Nanobody recognition of a bacillibactin transport regulator

The target is a bacillibactin transport regulator from Eubacteriales, possibly a single domain of it: MGVSNNIHVSPNYLSALIKKETGASFVDLLTKKRIETARELVLGSAMKMREIAERCGYSDQHYFSYCFKKYCGMSPNAMRQEKESL

The starting nanobody, numbered sequentially along its chain: DVQLVESGGGLVQAGGSLRLSCAASGFTFSKYDMYWGRQAPGKGREWVSGITANGDITAYASSVKGRFTISRDNAKNTLYLQMNNLKPEDTALYYCVKPSYPGGGSPDYDGLKFYWGQGTQVTVSS

Every structure and effect described here is a prediction, with no measured binding behind it.

1. Four swaps, aspartate 33 to arginine and tyrosine 35 to phenylalanine in CDR1, with tyrosine 109 and leucine 112 to isoleucine in CDR3, give a variant predicted to bind worse than the starting template. No reliable pose emerges. Asp33 forms a salt bridge with the target's Arg34, so an arginine here may bring repulsion, although the swaps cannot be judged separately.

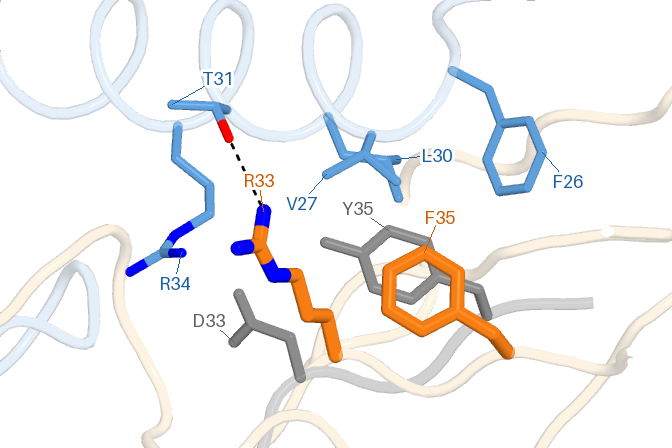
Tyrosine 35 to phenylalanine and aspartate 33 to arginine near target Phe26, Val27, Leu30 and Arg34, with old side chains gray, new ones orange and target residues blue. Each close-up shows one of several predicted models, with close polar atoms joined by dashes; the text follows the consensus of the predictions, so the two can differ.

2. Changing isoleucine 51 to tyrosine in CDR2 leaves predicted binding about the same. Either side chain only grazes the target's Leu30. The pose shifts and the binder's Asp33 loses its contact with Leu30, at no evident cost. The template stays.

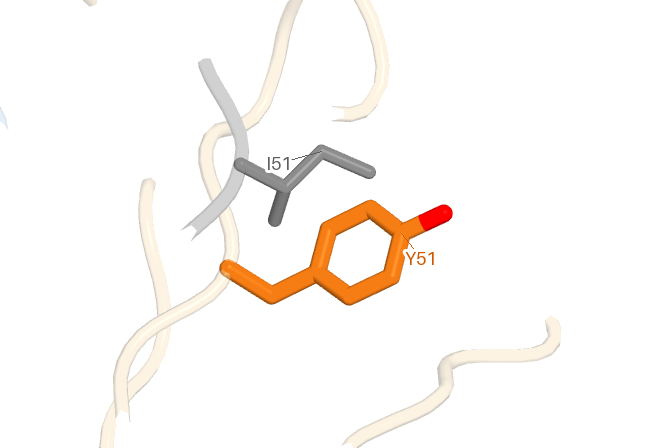
Isoleucine 51 to tyrosine, with no target residue close enough to draw.

3. With tyrosine 109 to proline in CDR3, the variant is expected to bind much as the template does. Neither residue holds a steady contact with the target. The binder's Asp33 again slips off target Leu30, and the swap is not kept.

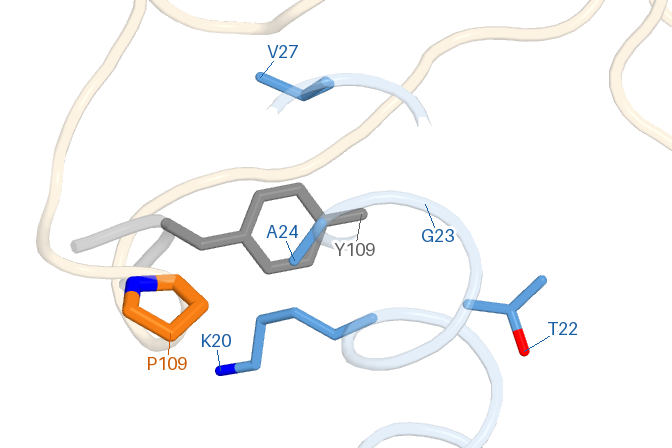
Tyrosine 109 to proline near target Lys20, Thr22, Gly23, Ala24 and Val27.

4. A variant combining tyrosine 35 to valine, asparagine 54 to glutamate, serine 106 to phenylalanine and aspartate 108 to serine is expected to be a weaker binder. Its placement is uncertain. In the template, Tyr35 covers the target's Phe26, Val27 and Leu30, Asn54 and Ser106 hydrogen-bond to target Arg55 and Tyr63, and Asp108 pairs with target Lys70. Valine offers less nonpolar surface and serine no charge, so either loss could contribute.

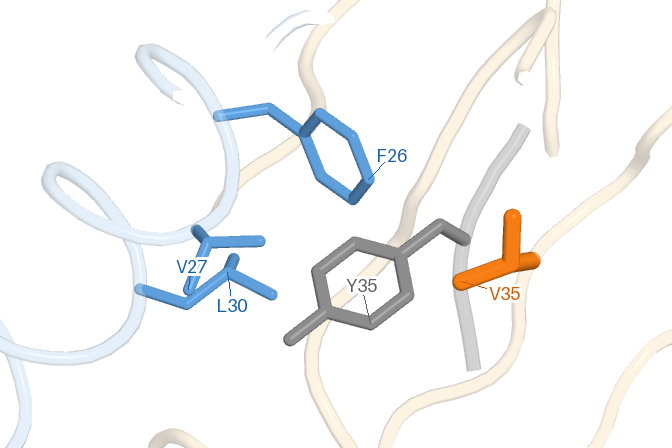
Tyrosine 35 to valine beside target Phe26, Val27 and Leu30.

5. Aspartate 33 to glutamate, threonine 52 to serine, glycine 104 to proline and glycine 111 to tyrosine are together predicted to bind worse. No dependable pose is found. Glutamate keeps the charge facing target Arg34 but changes its reach, serine removes a methyl from a residue lying against target Leu30 and Arg34, and proline constrains a backbone that hydrogen-bonds to target Gly57. Which matters most is unresolved.

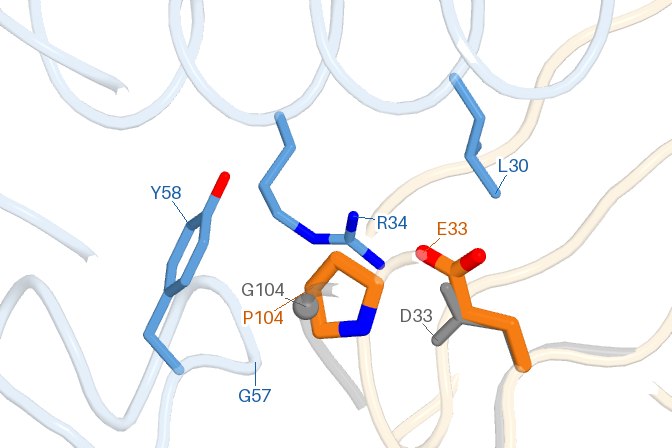
Glycine 104 to proline and aspartate 33 to glutamate, laid onto the template's pose near target Leu30, Arg34, Gly57 and Tyr58.

6. Swapping tyrosine 109 to phenylalanine makes no appreciable difference to predicted binding. Neither ring engages the target steadily, so the hydroxyl appears dispensable in this pose. The template is unchanged.

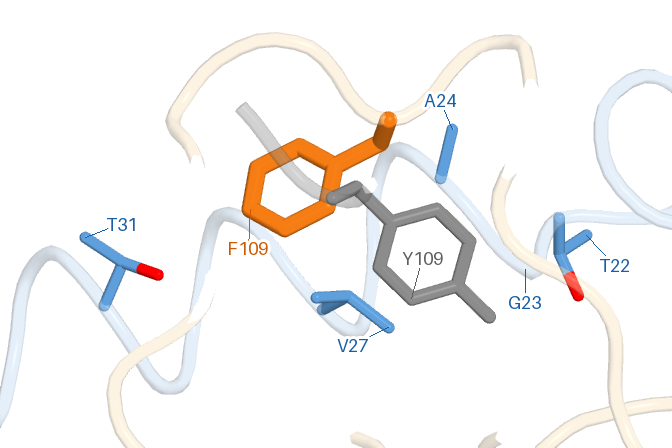
Tyrosine 109 to phenylalanine near target Thr22, Gly23, Ala24, Val27 and Thr31.

7. The isoleucine 51 to leucine variant is predicted to bind about as well as the template, which is retained. Leucine, like isoleucine and tyrosine, merely brushes target Leu30, suggesting a position that contributes little directly.

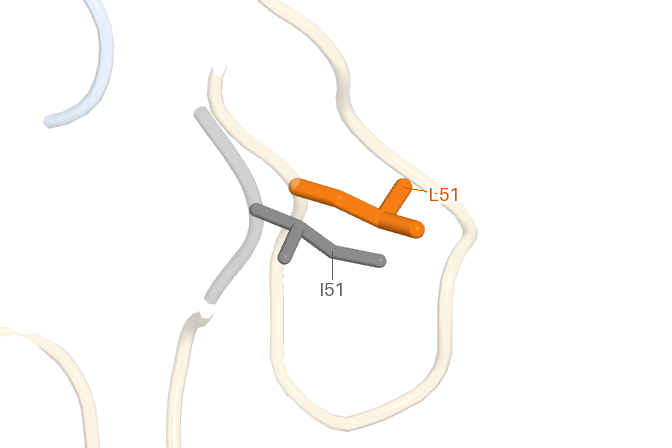
Isoleucine 51 to leucine, with no target residue within drawing range.

8. After glycine 50 to glutamate in CDR2, the nanobody is expected to be a far weaker binder. Gly50 lies at the edge of contact with the target's Phe26 and Leu30, and the variant has no credible pose. A charged side chain probably finds neither room nor a polar partner against this hydrophobic surface.

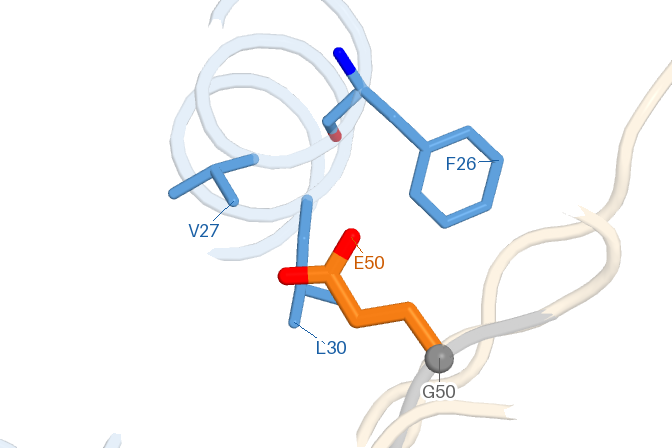
Glycine 50 to glutamate, laid onto the template's pose beside target Phe26, Val27 and Leu30.

9. Phenylalanine 114 to threonine, late in CDR3, is predicted to bind worse. The template's ring rests on target Val27, whereas the variant cannot be placed with confidence. A small polar side chain presumably fails to supply the same packing surface.

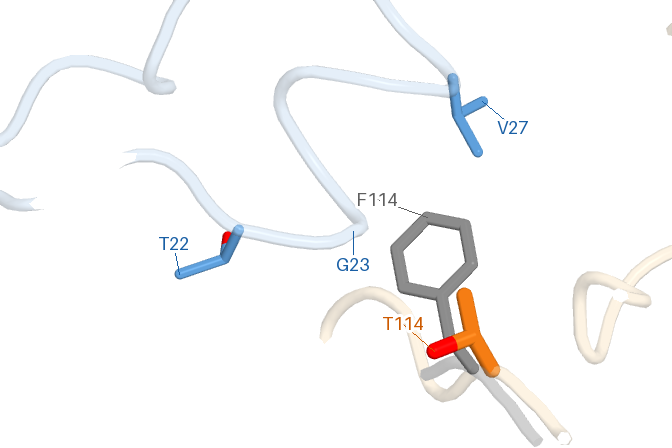
Phenylalanine 114 to threonine near target Thr22, Gly23 and Val27.

10. With aspartate 56 to methionine in CDR2, the variant is expected to be a stronger binder, and it becomes the template. Aspartate hardly reaches the target's Arg55, but methionine lies against it. Arginine has a hydrocarbon stem as well as a charge, and a flexible nonpolar partner may suit it better than an acid that forms no salt bridge. The pose shifts, giving up hydrogen bonds from the backbones of binder Thr58 and Gly104 to target Lys33 and Gly57.

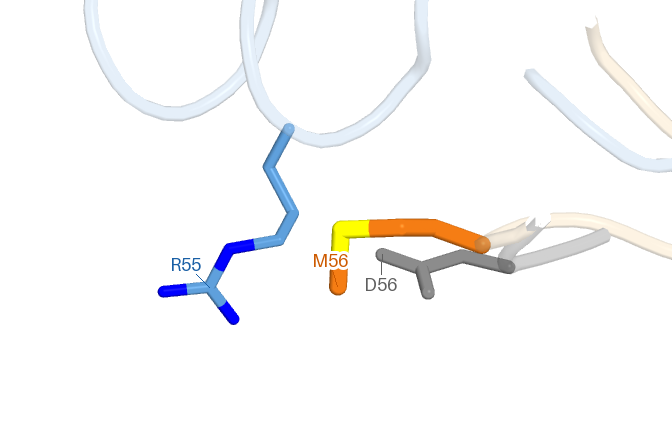
Aspartate 56 to methionine beside target Arg55.

11. Isoleucine 51 to tyrosine, isoleucine 57 to leucine, glycine 105 to serine and tyrosine 109 to proline yield a variant predicted to bind better. All four pass into the template. Tyr51 remains marginal, and Leu57 keeps isoleucine's contacts with target Lys33, Arg34, Thr37 and Cys56. Ser105 gains a hydrogen bond to target Ser59, while Pro109 now nestles against target Tyr63, Cys67 and Tyr71, an aromatic-rich patch suited to its nonpolar ring. The pose shifts, moving binder Tyr35 off target Phe26 and into a hydrogen bond with Asp28. The swaps at 51 and 109 are each neutral on the starting design, so the gain may depend on context, and no single swap can claim it.

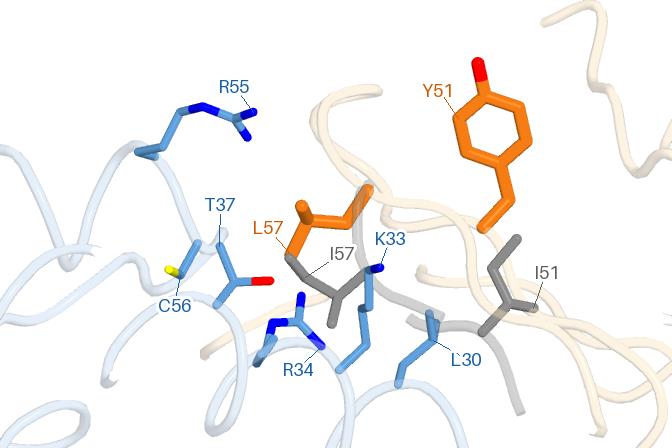
Isoleucine 57 to leucine and isoleucine 51 to tyrosine, with target Leu30, Lys33, Arg34, Thr37, Arg55 and Cys56.

12. Aspartate 33 to tyrosine, tyrosine 35 to phenylalanine, serine 105 to tyrosine and proline 107 to tyrosine make a variant expected to be a much weaker binder. It adopts a different pose, with the new rings against target residues such as Leu41, Gly44, Tyr71 and Met74. The salt bridge to target Arg34 and the hydrogen bonds to Asp28 and Ser59 are gone. Added aromatic surface seems a poor substitute for these polar pairings.

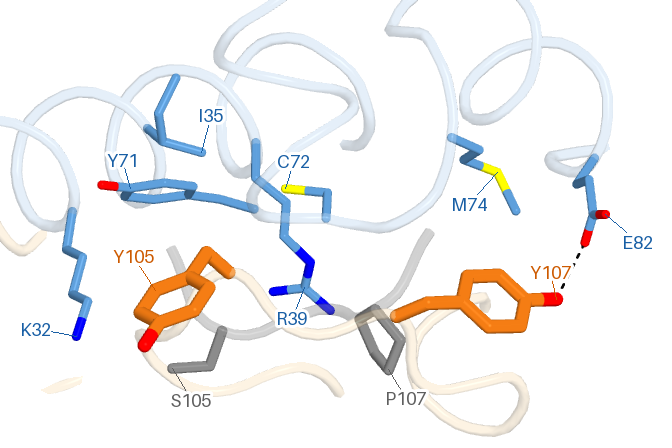
Serine 105 and proline 107 to tyrosine, with the old binder laid onto the new pose near target Lys32, Tyr71, Met74 and Glu82.

13. The serine 106 to glycine variant is predicted to bind better and takes over as the template. Position 106 loses most of its contact with target Tyr63, and binder Ser105 loses its hydrogen bond to target Ser59. In exchange, binder Asn54 settles against target Gly57 and binder Asp108 against target Lys70. Glycine's backbone freedom may let CDR3 seat more comfortably, since the local contacts alone do not explain the gain.

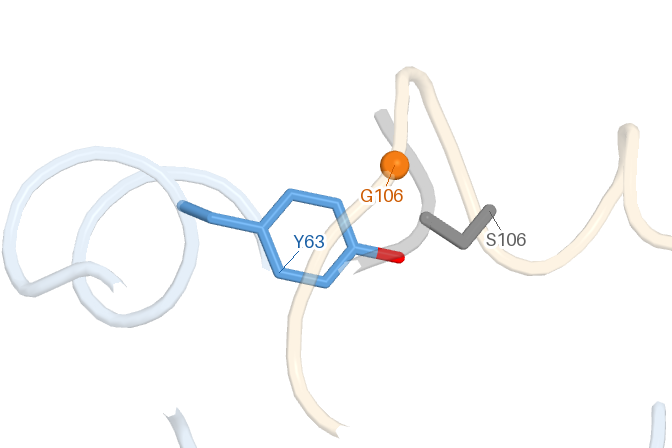
Serine 106 to glycine beside target Tyr63.

14. Methionine 56 to aspartate, glycine 106 to serine, proline 109 to tyrosine and aspartate 110 to glycine are jointly predicted to bind far worse. Position 56 lets go of target Arg55, position 109 leaves target Thr31, Cys67 and Tyr71, and the salt bridge from Asp110 to target Lys70 disappears. The pose shifts, and binder Tyr35 and Trp47 part from target Asp28. Ser106 regains target Tyr63, apparently too little to compensate. Three swaps undo earlier changes, so the cost of losing Asp110 is not isolated.

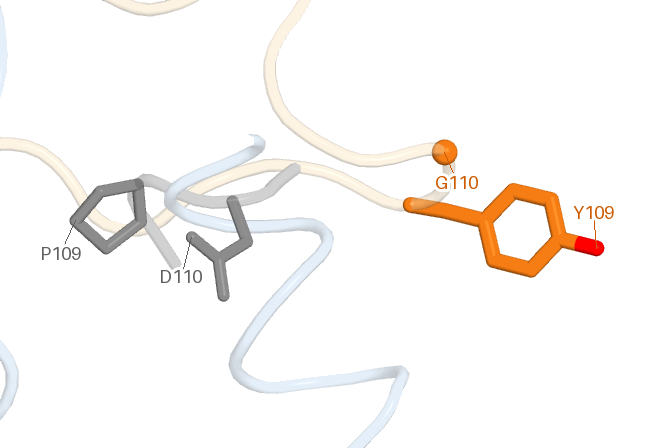
Proline 109 to tyrosine and aspartate 110 to glycine, with the old binder laid onto the new pose and no target residue close enough to draw.

15. Within CDR3, glycine 103 to phenylalanine, glycine 106 to glutamate, proline 107 to leucine and aspartate 110 to glutamate give what is expected to be a far weaker binder. Phe103 gains packing against target Arg34, Gly57 and Tyr58, but Glu106 and Leu107 find no steady partner. In the shifted pose, Glu110 meets target Tyr13 instead of Lys70, and binder Gly104 loses its backbone pairing with target Ser59. The larger side chains may together distort a closely fitted loop.

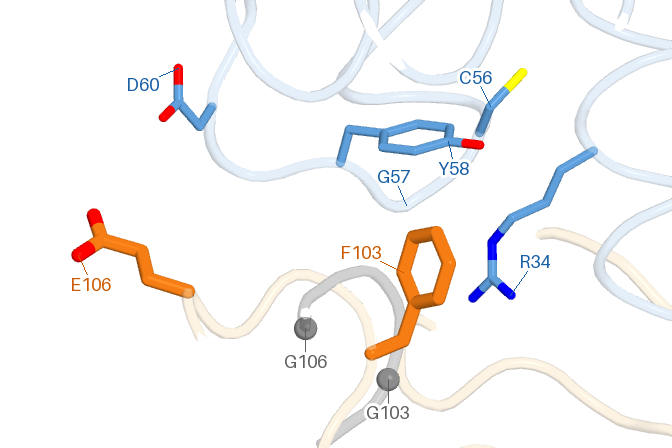
Glycine 103 to phenylalanine and glycine 106 to glutamate, with the old binder laid onto the new pose near target Arg34, Gly57, Tyr58 and Asp60.

16. A variant carrying glycine 50 to tyrosine, tyrosine 51 to phenylalanine, glycine 103 to proline and proline 107 to glutamate is predicted to bind much worse. It has no trustworthy pose. All four original residues touch the target only lightly. Crowding at position 50, next to target Leu30, would agree with variant 8, but altered CDR3 geometry is also plausible.

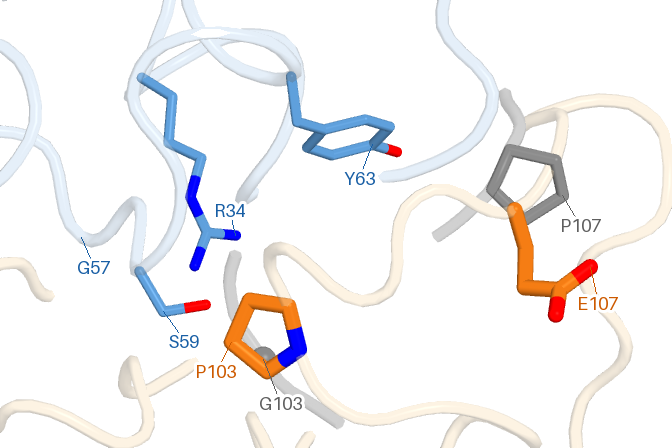
Glycine 103 to proline and proline 107 to glutamate, laid onto the template's pose near target Arg34, Gly57, Ser59 and Tyr63.

17. With threonine 52 to tyrosine, alanine 59 to valine, glycine 106 to aspartate and aspartate 108 to phenylalanine, a much weaker binder is expected. No convincing complex forms. The template's Asp108 hydrogen-bonds to target Tyr66 and forms a salt bridge with Lys70, neither of which phenylalanine can do. The swaps at 52 and 59 also add bulk against target Leu30 and Leu29, respectively, so the cause may be shared.

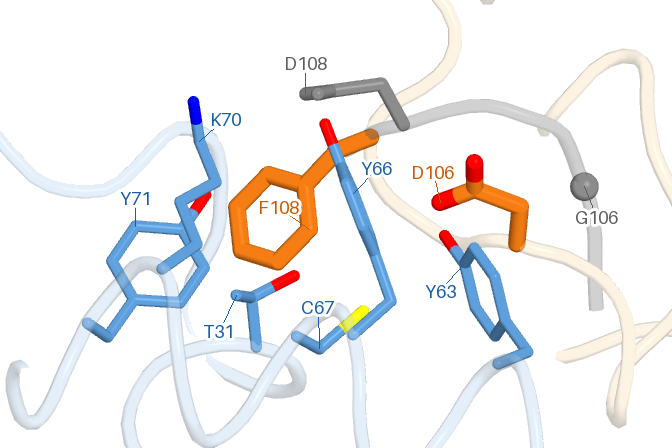
Aspartate 108 to phenylalanine and glycine 106 to aspartate, laid onto the template's pose near target Tyr63, Tyr66, Cys67 and Lys70.

18. Glycine 104 to proline, this time alone, is predicted to bind far worse. Glycine's backbone hydrogen-bonds to target Ser59. Proline gives this up for packing against target Arg34, Gly57 and Tyr58 and a backbone hydrogen bond to Tyr63, while binder Asn54, Asp108 and Pro109 each lose some contact. Proline has no amide hydrogen and a restricted backbone, which probably spoils the fit of the loop.

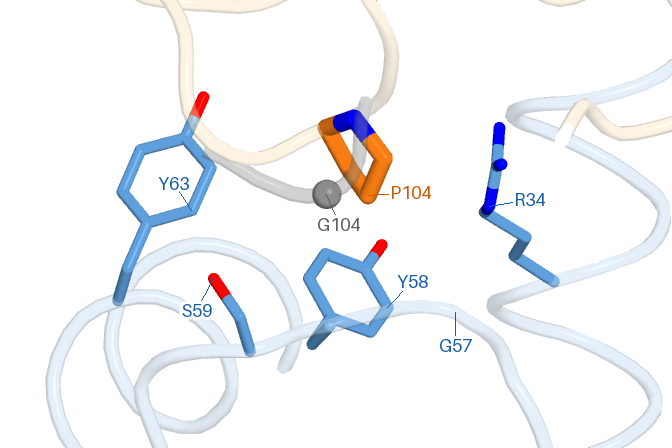
Glycine 104 to proline among target Arg34, Gly57, Tyr58, Ser59 and Tyr63.

19. The phenylalanine 114 to asparagine variant is expected to be a weaker binder. In this template the ring lies against target Asp28, while asparagine makes no lasting contact. Binder Asp108 also parts from target Tyr66, and binder Asn54 from target Gly57. As with threonine in variant 9, a smaller polar residue seems unable to replace a ring that may also steady CDR3.

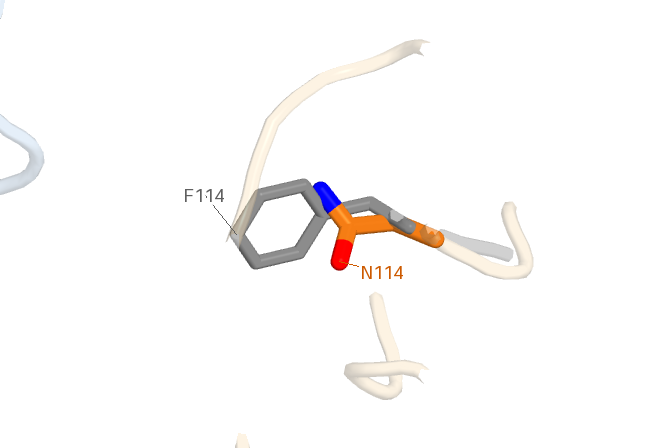
Phenylalanine 114 to asparagine, with the old binder laid onto the new pose and no target residue near enough to draw.

Variant 13 is the best design overall, predicted to bind far better than the starting nanobody, with moderate confidence in its modelled interface. It carries Tyr51, Met56, Leu57, Ser105, Gly106 and Pro109.

Its sequence is: DVQLVESGGGLVQAGGSLRLSCAASGFTFSKYDMYWGRQAPGKGREWVSGYTANGMLTAYASSVKGRFTISRDNAKNTLYLQMNNLKPEDTALYYCVKPSYPGGSGPDPDGLKFYWGQGTQVTVSS

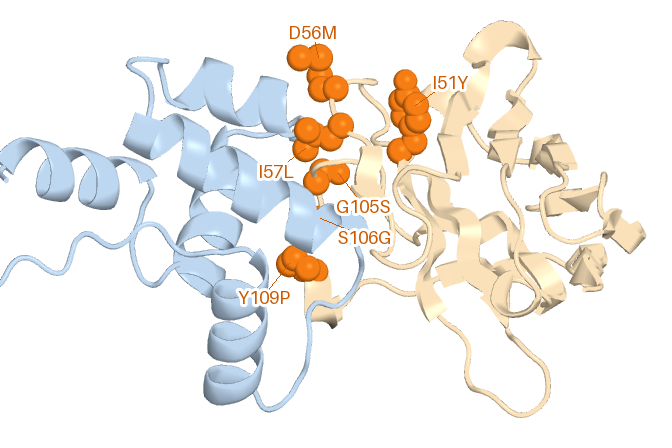
The final complex, with the target pale blue, the binder pale orange and side chains that differ from the start as orange spheres.

The predictions favor a binder that combines nonpolar packing with well-placed acids. Binder Tyr35, Trp47 and Phe114 supply rings around target Asp28, with Thr52 and Ala59 fitting against target Leu30 and Leu29. Binder Met56 and Leu57 offer nonpolar chains to target Arg55 and the helix bearing Lys33, Arg34 and Thr37, and Pro109 meets target Thr31, Cys67 and Tyr71. Binder Asp33 pairs with target Arg34, and Asp108 and Asp110 with target Lys70, though these acids are only ever changed alongside other residues.

Single swaps give the firmest guidance, favoring methionine over aspartate at binder position 56, phenylalanine at 114, and glycine at 50, 104 and 106. Position 51 tolerates different hydrophobic side chains. The predictions argue against a charged side chain at 50, proline at 104 and small polar residues at 114 and, less directly, against removing the salt bridges or loading CDR3 with bulk.